# Editing an antibody against a plasmid stabilization protein

The target is a plasmid stabilization protein from unclassified Candidatus Melainabacteria.

Target sequence: MYQLNLLESPRKFLKKLSDKKLLLNLCHKIEELKYNPFPVGSKKLKDNLGYRLRTGDYRILYAVDKTIQIIEIYKIGHRRDVYR

Starting antibody Fv, numbered sequentially along each chain: VH: QVQLVQSGAEVKKPGASVKVSCKASGYTFTRYQNNWVRQAPGQGLEWMGLIYPPSGTTNYAQKLQGRVTMTTDTSTSTAYMELRSLRSDDTAVYYCARSLFGLGFDYWGQGTLVTVSS VL: DIQMTQSPSSLSASVGDRVTITCKASQNVSWSFGWYQQKPGKAPKRLIYSFGLLSSGVPSRFSGSGSGTEFTLTISNLQPEDFATYYCQQDYNGRYTFGQGTKLEIK

Computed backbone of the complex, before any changes:
């Protein structure tokens, strides 16, 4: 099981989220990462930006350190906004 | 509807073991963590540990490490908690509860009283 | 291990009052916080999850707030059915911790 580190930006995103169905979907995806860092729907990003995991129009951006088994979630957002 | 139904009350002597079951229905068993929480008479809630059914991965409370084993049977959607080397201070109601990352424990079993007395 | 200190340990209030229960973590919680209600002889019931979202069927007179290491449950317009014990809970790295509980007694 990977240790999960949720950075401040994605923490704030989830805290503000009032859409309960979306919150549930995101939580299922995040749970899956703890046990499999590369599930179906994951994709490696360019420029050492780690990976993204999609659910609907939303993206979870994360880095994986296989050596110490840490996943760091550094951004969550709508696909229009999450990459800047 | 989501349900967690636990096995019946047990009376045990010190040094024995107990195994409590928790049968899940109304949801996809393999998509949620299964937790065990106990409550001694007149006391608060104590988290004992969890198991993630697809991988069998467990995470136990430190004070119970070495005495507790959590397992699942995915074909019956049932979680189990076994506590060994029972002492009188293990007398409690034992609850199962499911969890998902970030959402806490939304559904709980009815509880199983385990009494440890000589 | 993260320790959760809940205050007060017991509280008496009247119907219609506004009450606040506080929970302090020994270090900044990484990510999630919730509140549970337990009536005698019953399993706990989730009231609030994800720091402030109400569970289905929970009246809007219940609210949760807080950040960092300090979190509160507020019950406005207290009703007789709110007599219960309340627990805070946090999740840190897949380990759960409950506060010691607050017994709310209605006069």
């Amino acid at each position: 099981m990977y240790q999960l580190n949720l950075l401040e930006s994605p923490r704030k995103f989830l805290k503000k989220l009032s859409d309960k169905k979306l919150l549930l979907n995101l939580c299922h995806k995040i749970e899956e990462l703890k046990y499999n860092p590369f599930p179906v729907g994951s994709k490696k990003l360019k420029d050492n930006l780690g990976y993204r995991l999609r659910t609907g129009d939303y993206r979870i951006l994360y880095a994986v350190d296989k050596t110490i088994q840490i996943i760091e979630i550094y951004k969550i957002g709508h696909r229009r906004d999450v990459y800047r | 509807q989501v349900q967690l139904v636990q096995s019946g009350a047990e009376v045990k002597k010190p040094g024995a073991s107990v195994k409590v079951s928790c049968k899940a229905s109304g949801y996809t068993f393999t998509r949620y963590q299964n937790n065990w929480v106990r409550q001694a008479p007149g006391q608060g809630l104590e988290w004992m540990g969890l198991i993630y059914p697809p991988s069998g991965t467990t995470n136990y409370a430190q004070k119970l490490q070495g005495r507790v084993t959590m397992t699942t049977d995915t074909s019956t959607s049932t979680a189990y908690m076994e506590l060994r080397s029972l002492r009188s201070d293990d007398t409690a109601v034992y609850y199962c509860a499911r969890s998902l990352f970030g959402l806490g424990f939304d559904y709980w079993g009815q509880g199983t009283l385990v009494t440890v007395s000589s | 291990d993260i320790q959760m200190t809940q205050s007060p340990s017991s509280l008496s209030a009247s119907v219609g009052d506004r009450v606040t229960i506080t929970c302090k973590a020994s270090q900044n919680v990484s990510w999630s916080f919730g509140w549970y209600q337990q009536k005698p002889g019953k399993a706990p019931k989730r009231l609030i999850y994800s720091f402030g979202l109400l569970s289905s069927g929970v009246p809007s007179r219940f609210s949760g707030s807080g950040s960092g290491t300090e979190f509160t449950l507020t019950i406005s317009n207290l009703q007789p059915e709110d007599f219960a014990t309340y627990y805070c809970q946090q999740d840190y790295n897949g380990r759960y911790t409950f506060g010691q509980g607050t017994k709310l007694e209605i006069k």

All structures and changes in binding here are computed predictions, not measurements.

## Round 1

Heavy-chain L103 rests against target C27. Is complex formation favoured or disfavoured by L103E?

Disfavoured, the prediction says, so the starting design remains the running best. The glutamate only grazes C27, and its charge probably suits this nonpolar patch poorly.

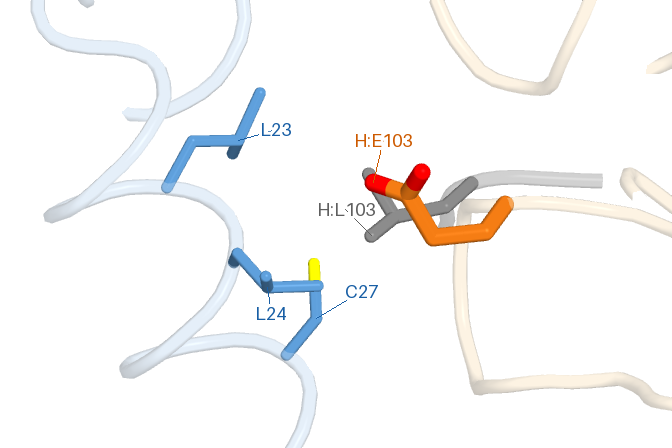
Heavy-chain L103E beside target L23, L24 and C27, with the old side chain gray, the new one orange and the target's residues blue. In every panel, a dashed line is a polar contact in that particular model; only those that persist from model to model count as bonds in the text.

## Round 2

Light-chain S32 has no lasting contact with the target. With S32Y, is binding tightened or loosened?

Seemingly neither, in the model, and the edit is dropped. The tyrosine hydrogen-bonds to the backbone of target L4 and L6, but such bonds may merely replace those made with water.

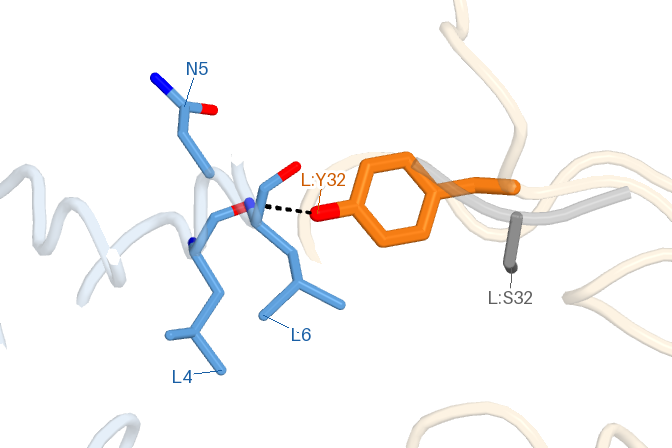
Light-chain S32Y near target L4, N5 and L6, with the old binder laid onto the new pose.

## Round 3

Heavy-chain L50 grazes target Y35, while S99 makes no lasting contact. Heavy-chain F101 lies against target L4, L6, I30 and E31, its backbone hydrogen-bonding to E31. Does L50Y + S99T + F101G weaken or strengthen binding?

It greatly weakens predicted binding and is discarded. Y50 hydrogen-bonds to target Y35 and T99 stays uninvolved, while G101 only brushes target E31. Removing the ring from its hydrophobic site is the likeliest cause, though no edit is isolated.

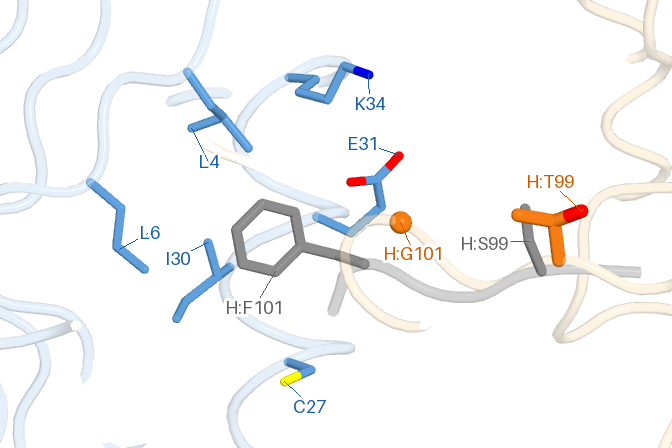
Heavy-chain F101G + S99T with target L4, L6, C27, I30, E31 and K34.

## Round 4

Heavy-chain L103, in CDR-H3, still touches target C27. Does binding get worse or better with L103M?

Better, as modelled, and this becomes the running best. Methionine keeps C27 and also reaches target L23 and L24. A longer, flexible, nonpolar side chain seems to cover this helix more fully.

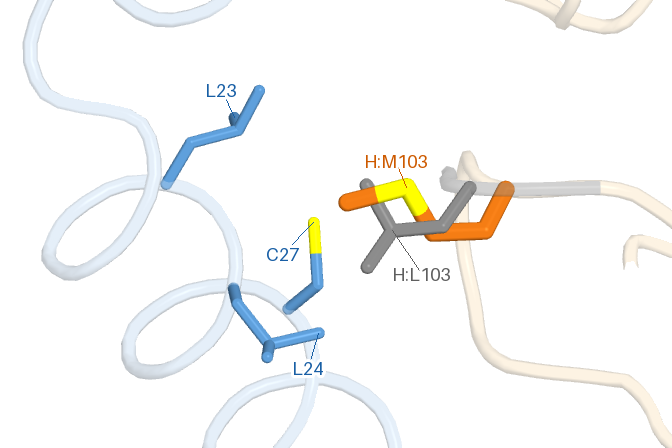
Heavy-chain L103M with target L23, L24 and C27.

## Round 5

Light-chain L53 skims target K15 and L23. Is complex formation favoured or disfavoured by L53Q?

Neither; predicted formation is about the same, so leucine stays. Glutamine hydrogen-bonds to the backbone of target L14, while heavy-chain Y32 loses a hydrogen bond to target H28. The gain and loss may cancel.

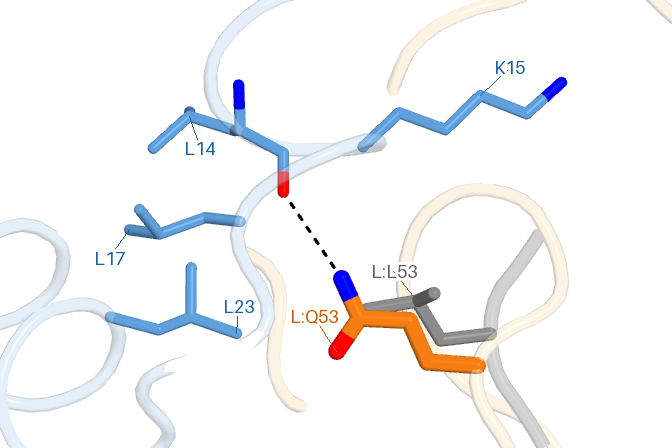
Light-chain L53Q with target L14, K15, L17 and L23.

## Round 6

Heavy-chain R31 leans on target H28 and hydrogen-bonds to it through the backbone. With R31D, is binding tightened or loosened?

Greatly loosened, by the look of the prediction, so arginine stays. Aspartate still touches H28, but the backbone bond disappears, as does the bond from heavy-chain Y32 to H28. A short, acidic side chain may unsettle this part of CDR-H1.

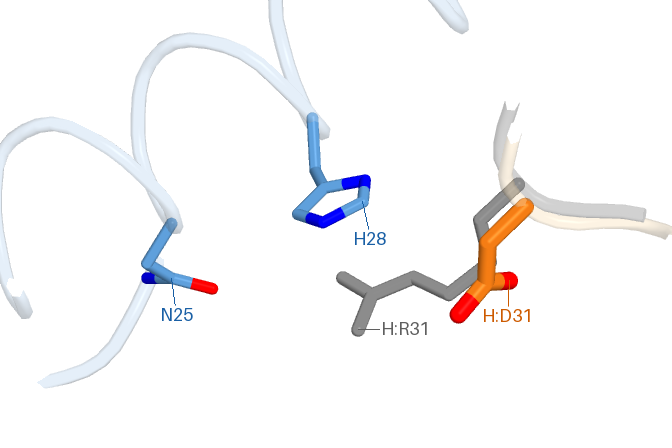
Heavy-chain R31D with target N25 and H28.

## Round 7

In CDR-H2, heavy-chain Y52 lies against target Y35, S55 grazes it, and N59 touches target M1. Does Y52I + S55A + N59T weaken or strengthen binding?

It is predicted to weaken binding sharply and is dropped. I52 still meets Y35, but A55 and T59 lose touch with the target, and heavy-chain Q33 and T57 no longer nestle against Y35. Thinner coverage of that ring may be responsible, though the edits cannot be separated.

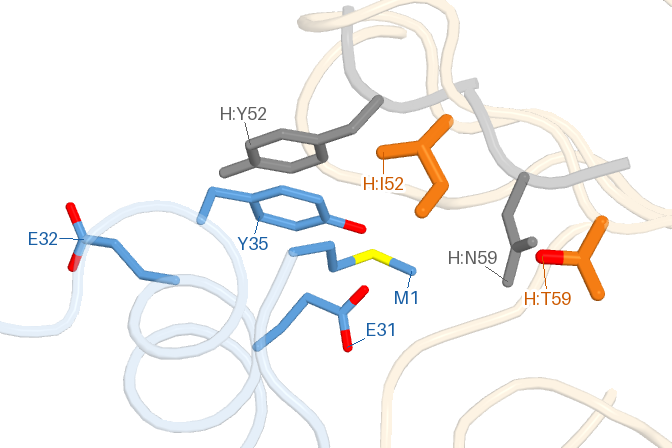
Heavy-chain Y52I + N59T with target M1, E31, E32 and Y35.

## Round 8

Heavy-chain Q33 hydrogen-bonds to target E31, K34 and Y35 and presses against E31 and Y35. Does binding get worse or better with Q33T?

Better, by the computation, giving a new running best. Threonine keeps the bonds to E31 and Y35 and gives up the rest. The contacts alone do not explain the gain; a compact, branched side chain may lose less freedom on binding.

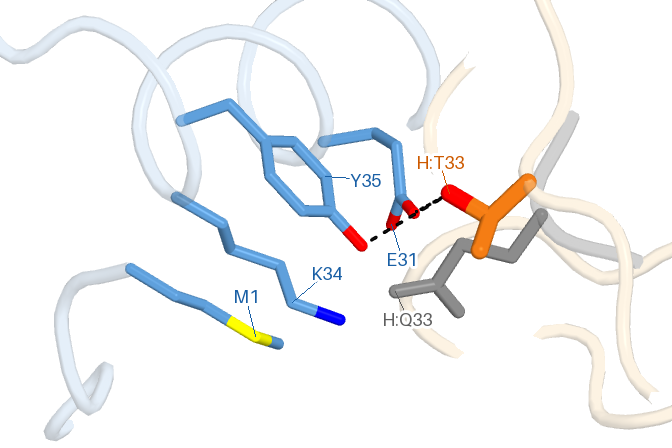
Heavy-chain Q33T with target M1, E31, K34 and Y35.

## Round 9

Heavy-chain T33 hydrogen-bonds to target E31 and Y35, and heavy-chain Y52 rests against Y35. Light-chain L53 brushes target K20 and L23. Is complex formation favoured or disfavoured by heavy-chain T33S + Y52F + light-chain L53A?

Disfavoured in the model, so none is kept. S33 bonds only to E31, F52 still meets Y35, and A53 falls out of contact. The missing bond to Y35 is a plausible cause, but any of these edits could contribute.

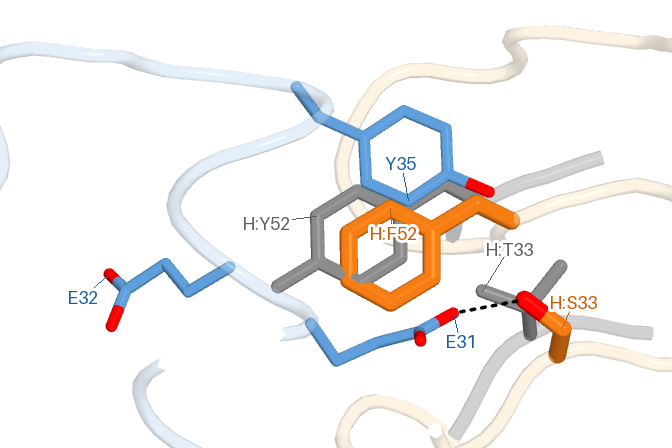
Heavy-chain T33S + Y52F with target E31, E32 and Y35.

## Round 10

Heavy-chain R31 still lies against target H28, with its backbone hydrogen bond intact. With R31K, is binding tightened or loosened?

Seemingly neither, as predicted, and the running best stands. Lysine preserves both interactions. Compared with aspartate, either long, basic side chain appears to suit this position.

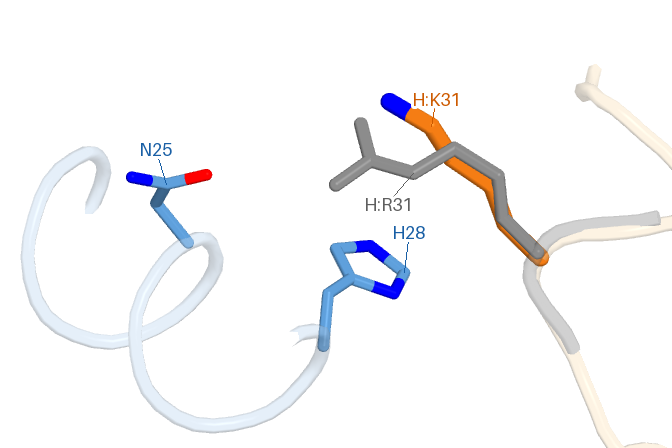
Heavy-chain R31K with target N25 and H28.

## Round 11

Heavy-chain N59 touches target M1, heavy-chain L100 spans target C27, H28 and E31, and light-chain S30 hydrogen-bonds to target R11. Does heavy-chain N59W + L100K + light-chain S30P weaken or strengthen binding?

It weakens modelled binding greatly and is set aside. W59 keeps M1, K100 loses E31, and P30 cannot make serine's bond to R11, from which light-chain W31 also slips. Partly burying a lysine and loosening the hold on R11 could both be costly.

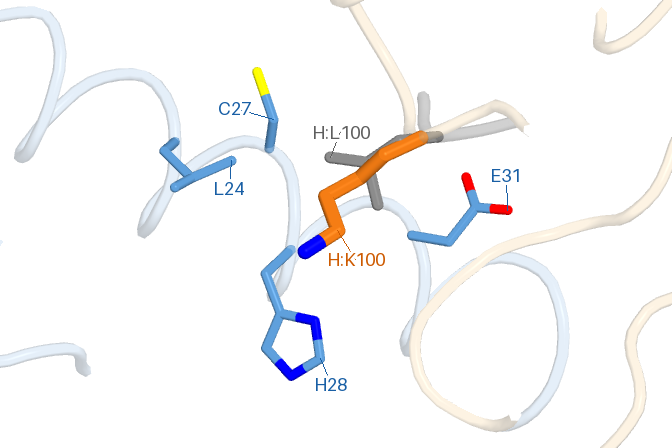
Heavy-chain L100K with target L24, C27, H28 and E31.

## Round 12

Heavy-chain F101 now sits among target L4, L6, C27, I30 and E31. Does binding get worse or better with F101Y?

Most likely neither; the prediction hardly moves, and phenylalanine stays. Tyrosine loses L6 and C27 but keeps the others, including the backbone bond to E31. The ring seems to matter more than the added hydroxyl.

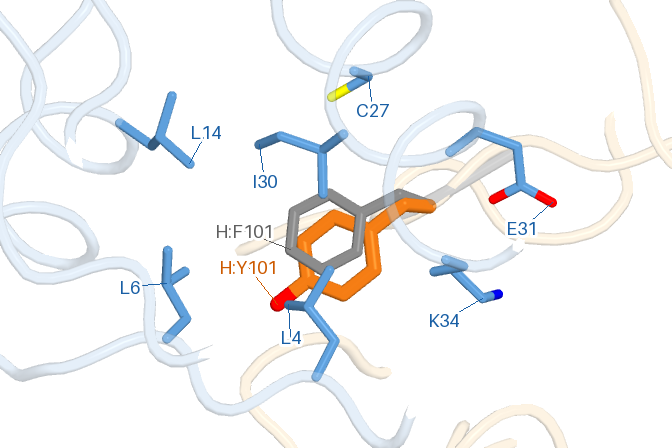
Heavy-chain F101Y with target L4, L6, L14, C27, I30, E31 and K34.

## Round 13

Heavy-chain R31 engages target H28, heavy-chain G102 has no lasting contact, and light-chain G94 skims target M1. Is complex formation favoured or disfavoured by heavy-chain R31K + G102L + light-chain G94T?

Favoured, the model indicates, and all three enter the running best. K31 keeps arginine's contacts. L102 settles against target L14 and C27, while heavy-chain M103 leaves C27, and T94 meets target M1 and Q3. Since R31K alone changed little, the gain probably comes from filling space beside one or both former glycines.

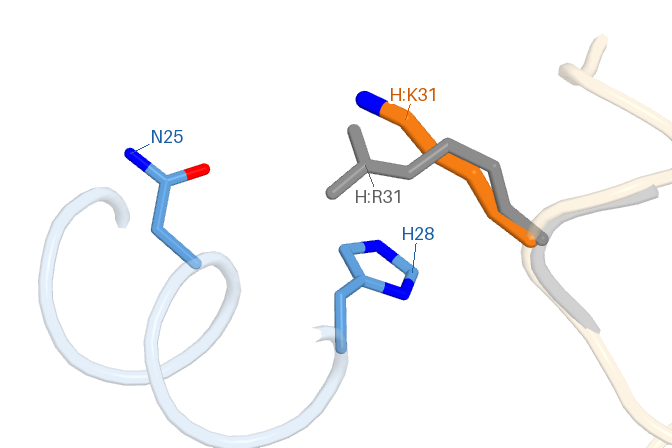
Heavy-chain R31K with target N25 and H28.

## Round 14

Heavy-chain Y32 rests against target H28. With Y32F, is binding tightened or loosened?

Neither, by the look of the model, so tyrosine stays. Phenylalanine makes the same contact, suggesting that the hydroxyl is dispensable in this design.

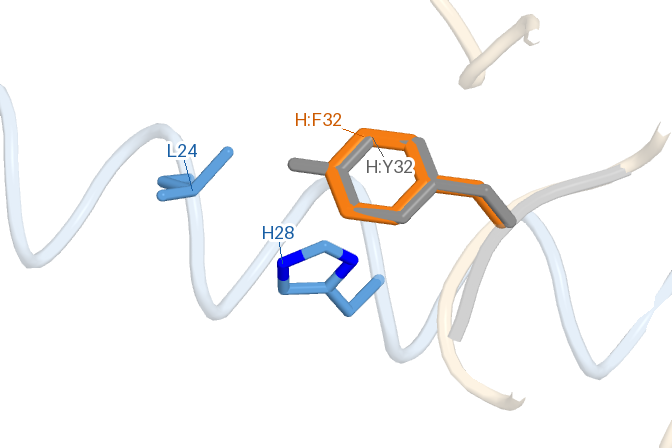
Heavy-chain Y32F with target L24 and H28.

## Round 15

Light-chain F51 lies along target R11, L14 and K15. Does F51L weaken or strengthen binding?

Neither; predicted binding is steady, and the edit is not kept. Leucine retains those contacts and adds a hydrogen bond from its backbone to K15, while heavy-chain L102 loses target L14. Nonpolar bulk appears sufficient here.

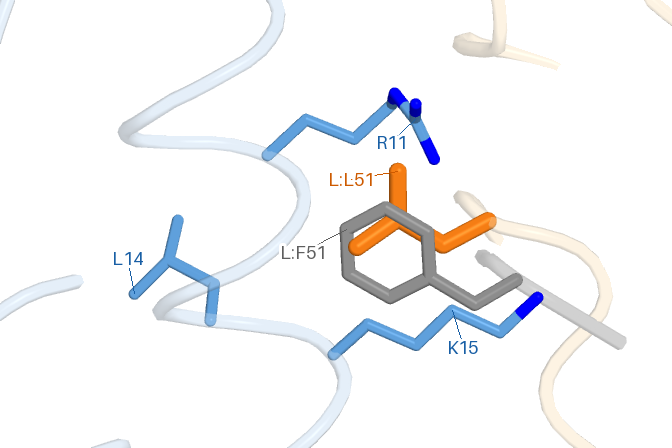
Light-chain F51L with target R11, L14 and K15.

## What this target wants

The best design comes from round 13 and carries heavy-chain R31K + Q33T + G102L + L103M + light-chain G94T. It is predicted to bind far better than the start, with a confidently modelled interface.

Final sequence: VH: QVQLVQSGAEVKKPGASVKVSCKASGYTFTKYTNNWVRQAPGQGLEWMGLIYPPSGTTNYAQKLQGRVTMTTDTSTSTAYMELRSLRSDDTAVYYCARSLFLMGFDYWGQGTLVTVSS VL: DIQMTQSPSSLSASVGDRVTITCKASQNVSWSFGWYQQKPGKAPKRLIYSFGLLSSGVPSRFSGSGSGTEFTLTISNLQPEDFATYYCQQDYNTRYTFGQGTKLEIK

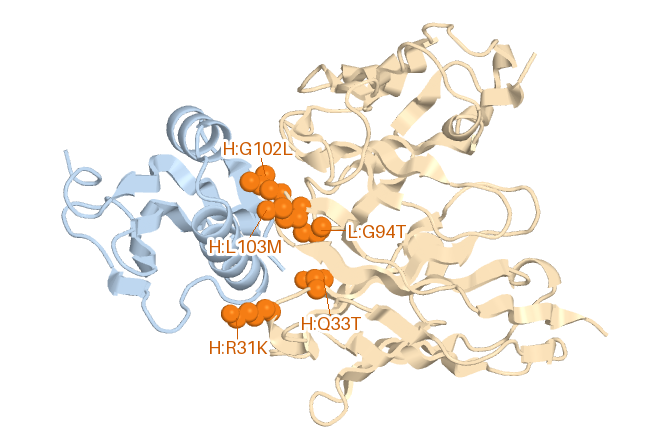
The final complex, with the target pale blue, the binder pale orange and side chains that differ from the start as orange spheres.

The predictions favour a hydrophobic CDR-H3: leucine at heavy-chain 100 against target C27, H28 and E31, an aromatic ring at 101 by L4 and I30, and methionine at 103 reaching L23. Leucine at heavy-chain 102 and threonine at light-chain 94 cover more of the target, though their benefit is seen only in combination.

Along the same target helix, they favour arginine or lysine at heavy-chain 31 and an aromatic at 32, both against H28, with threonine at 33 bonding to E31 and Y35. Heavy-chain L50, Y52 and T57 surround target Y35, while light-chain W31 and a large nonpolar residue at 51 cover target R11.

They argue against acidic side chains at heavy-chain 31 and 103. On the weaker evidence of combined edits, they also discourage removing the ring at heavy-chain 101, putting lysine at 100 or trimming the side chains around target Y35. Extra hydrogen bonds to the target's backbone from light-chain 32 or 53 bring no predicted gain.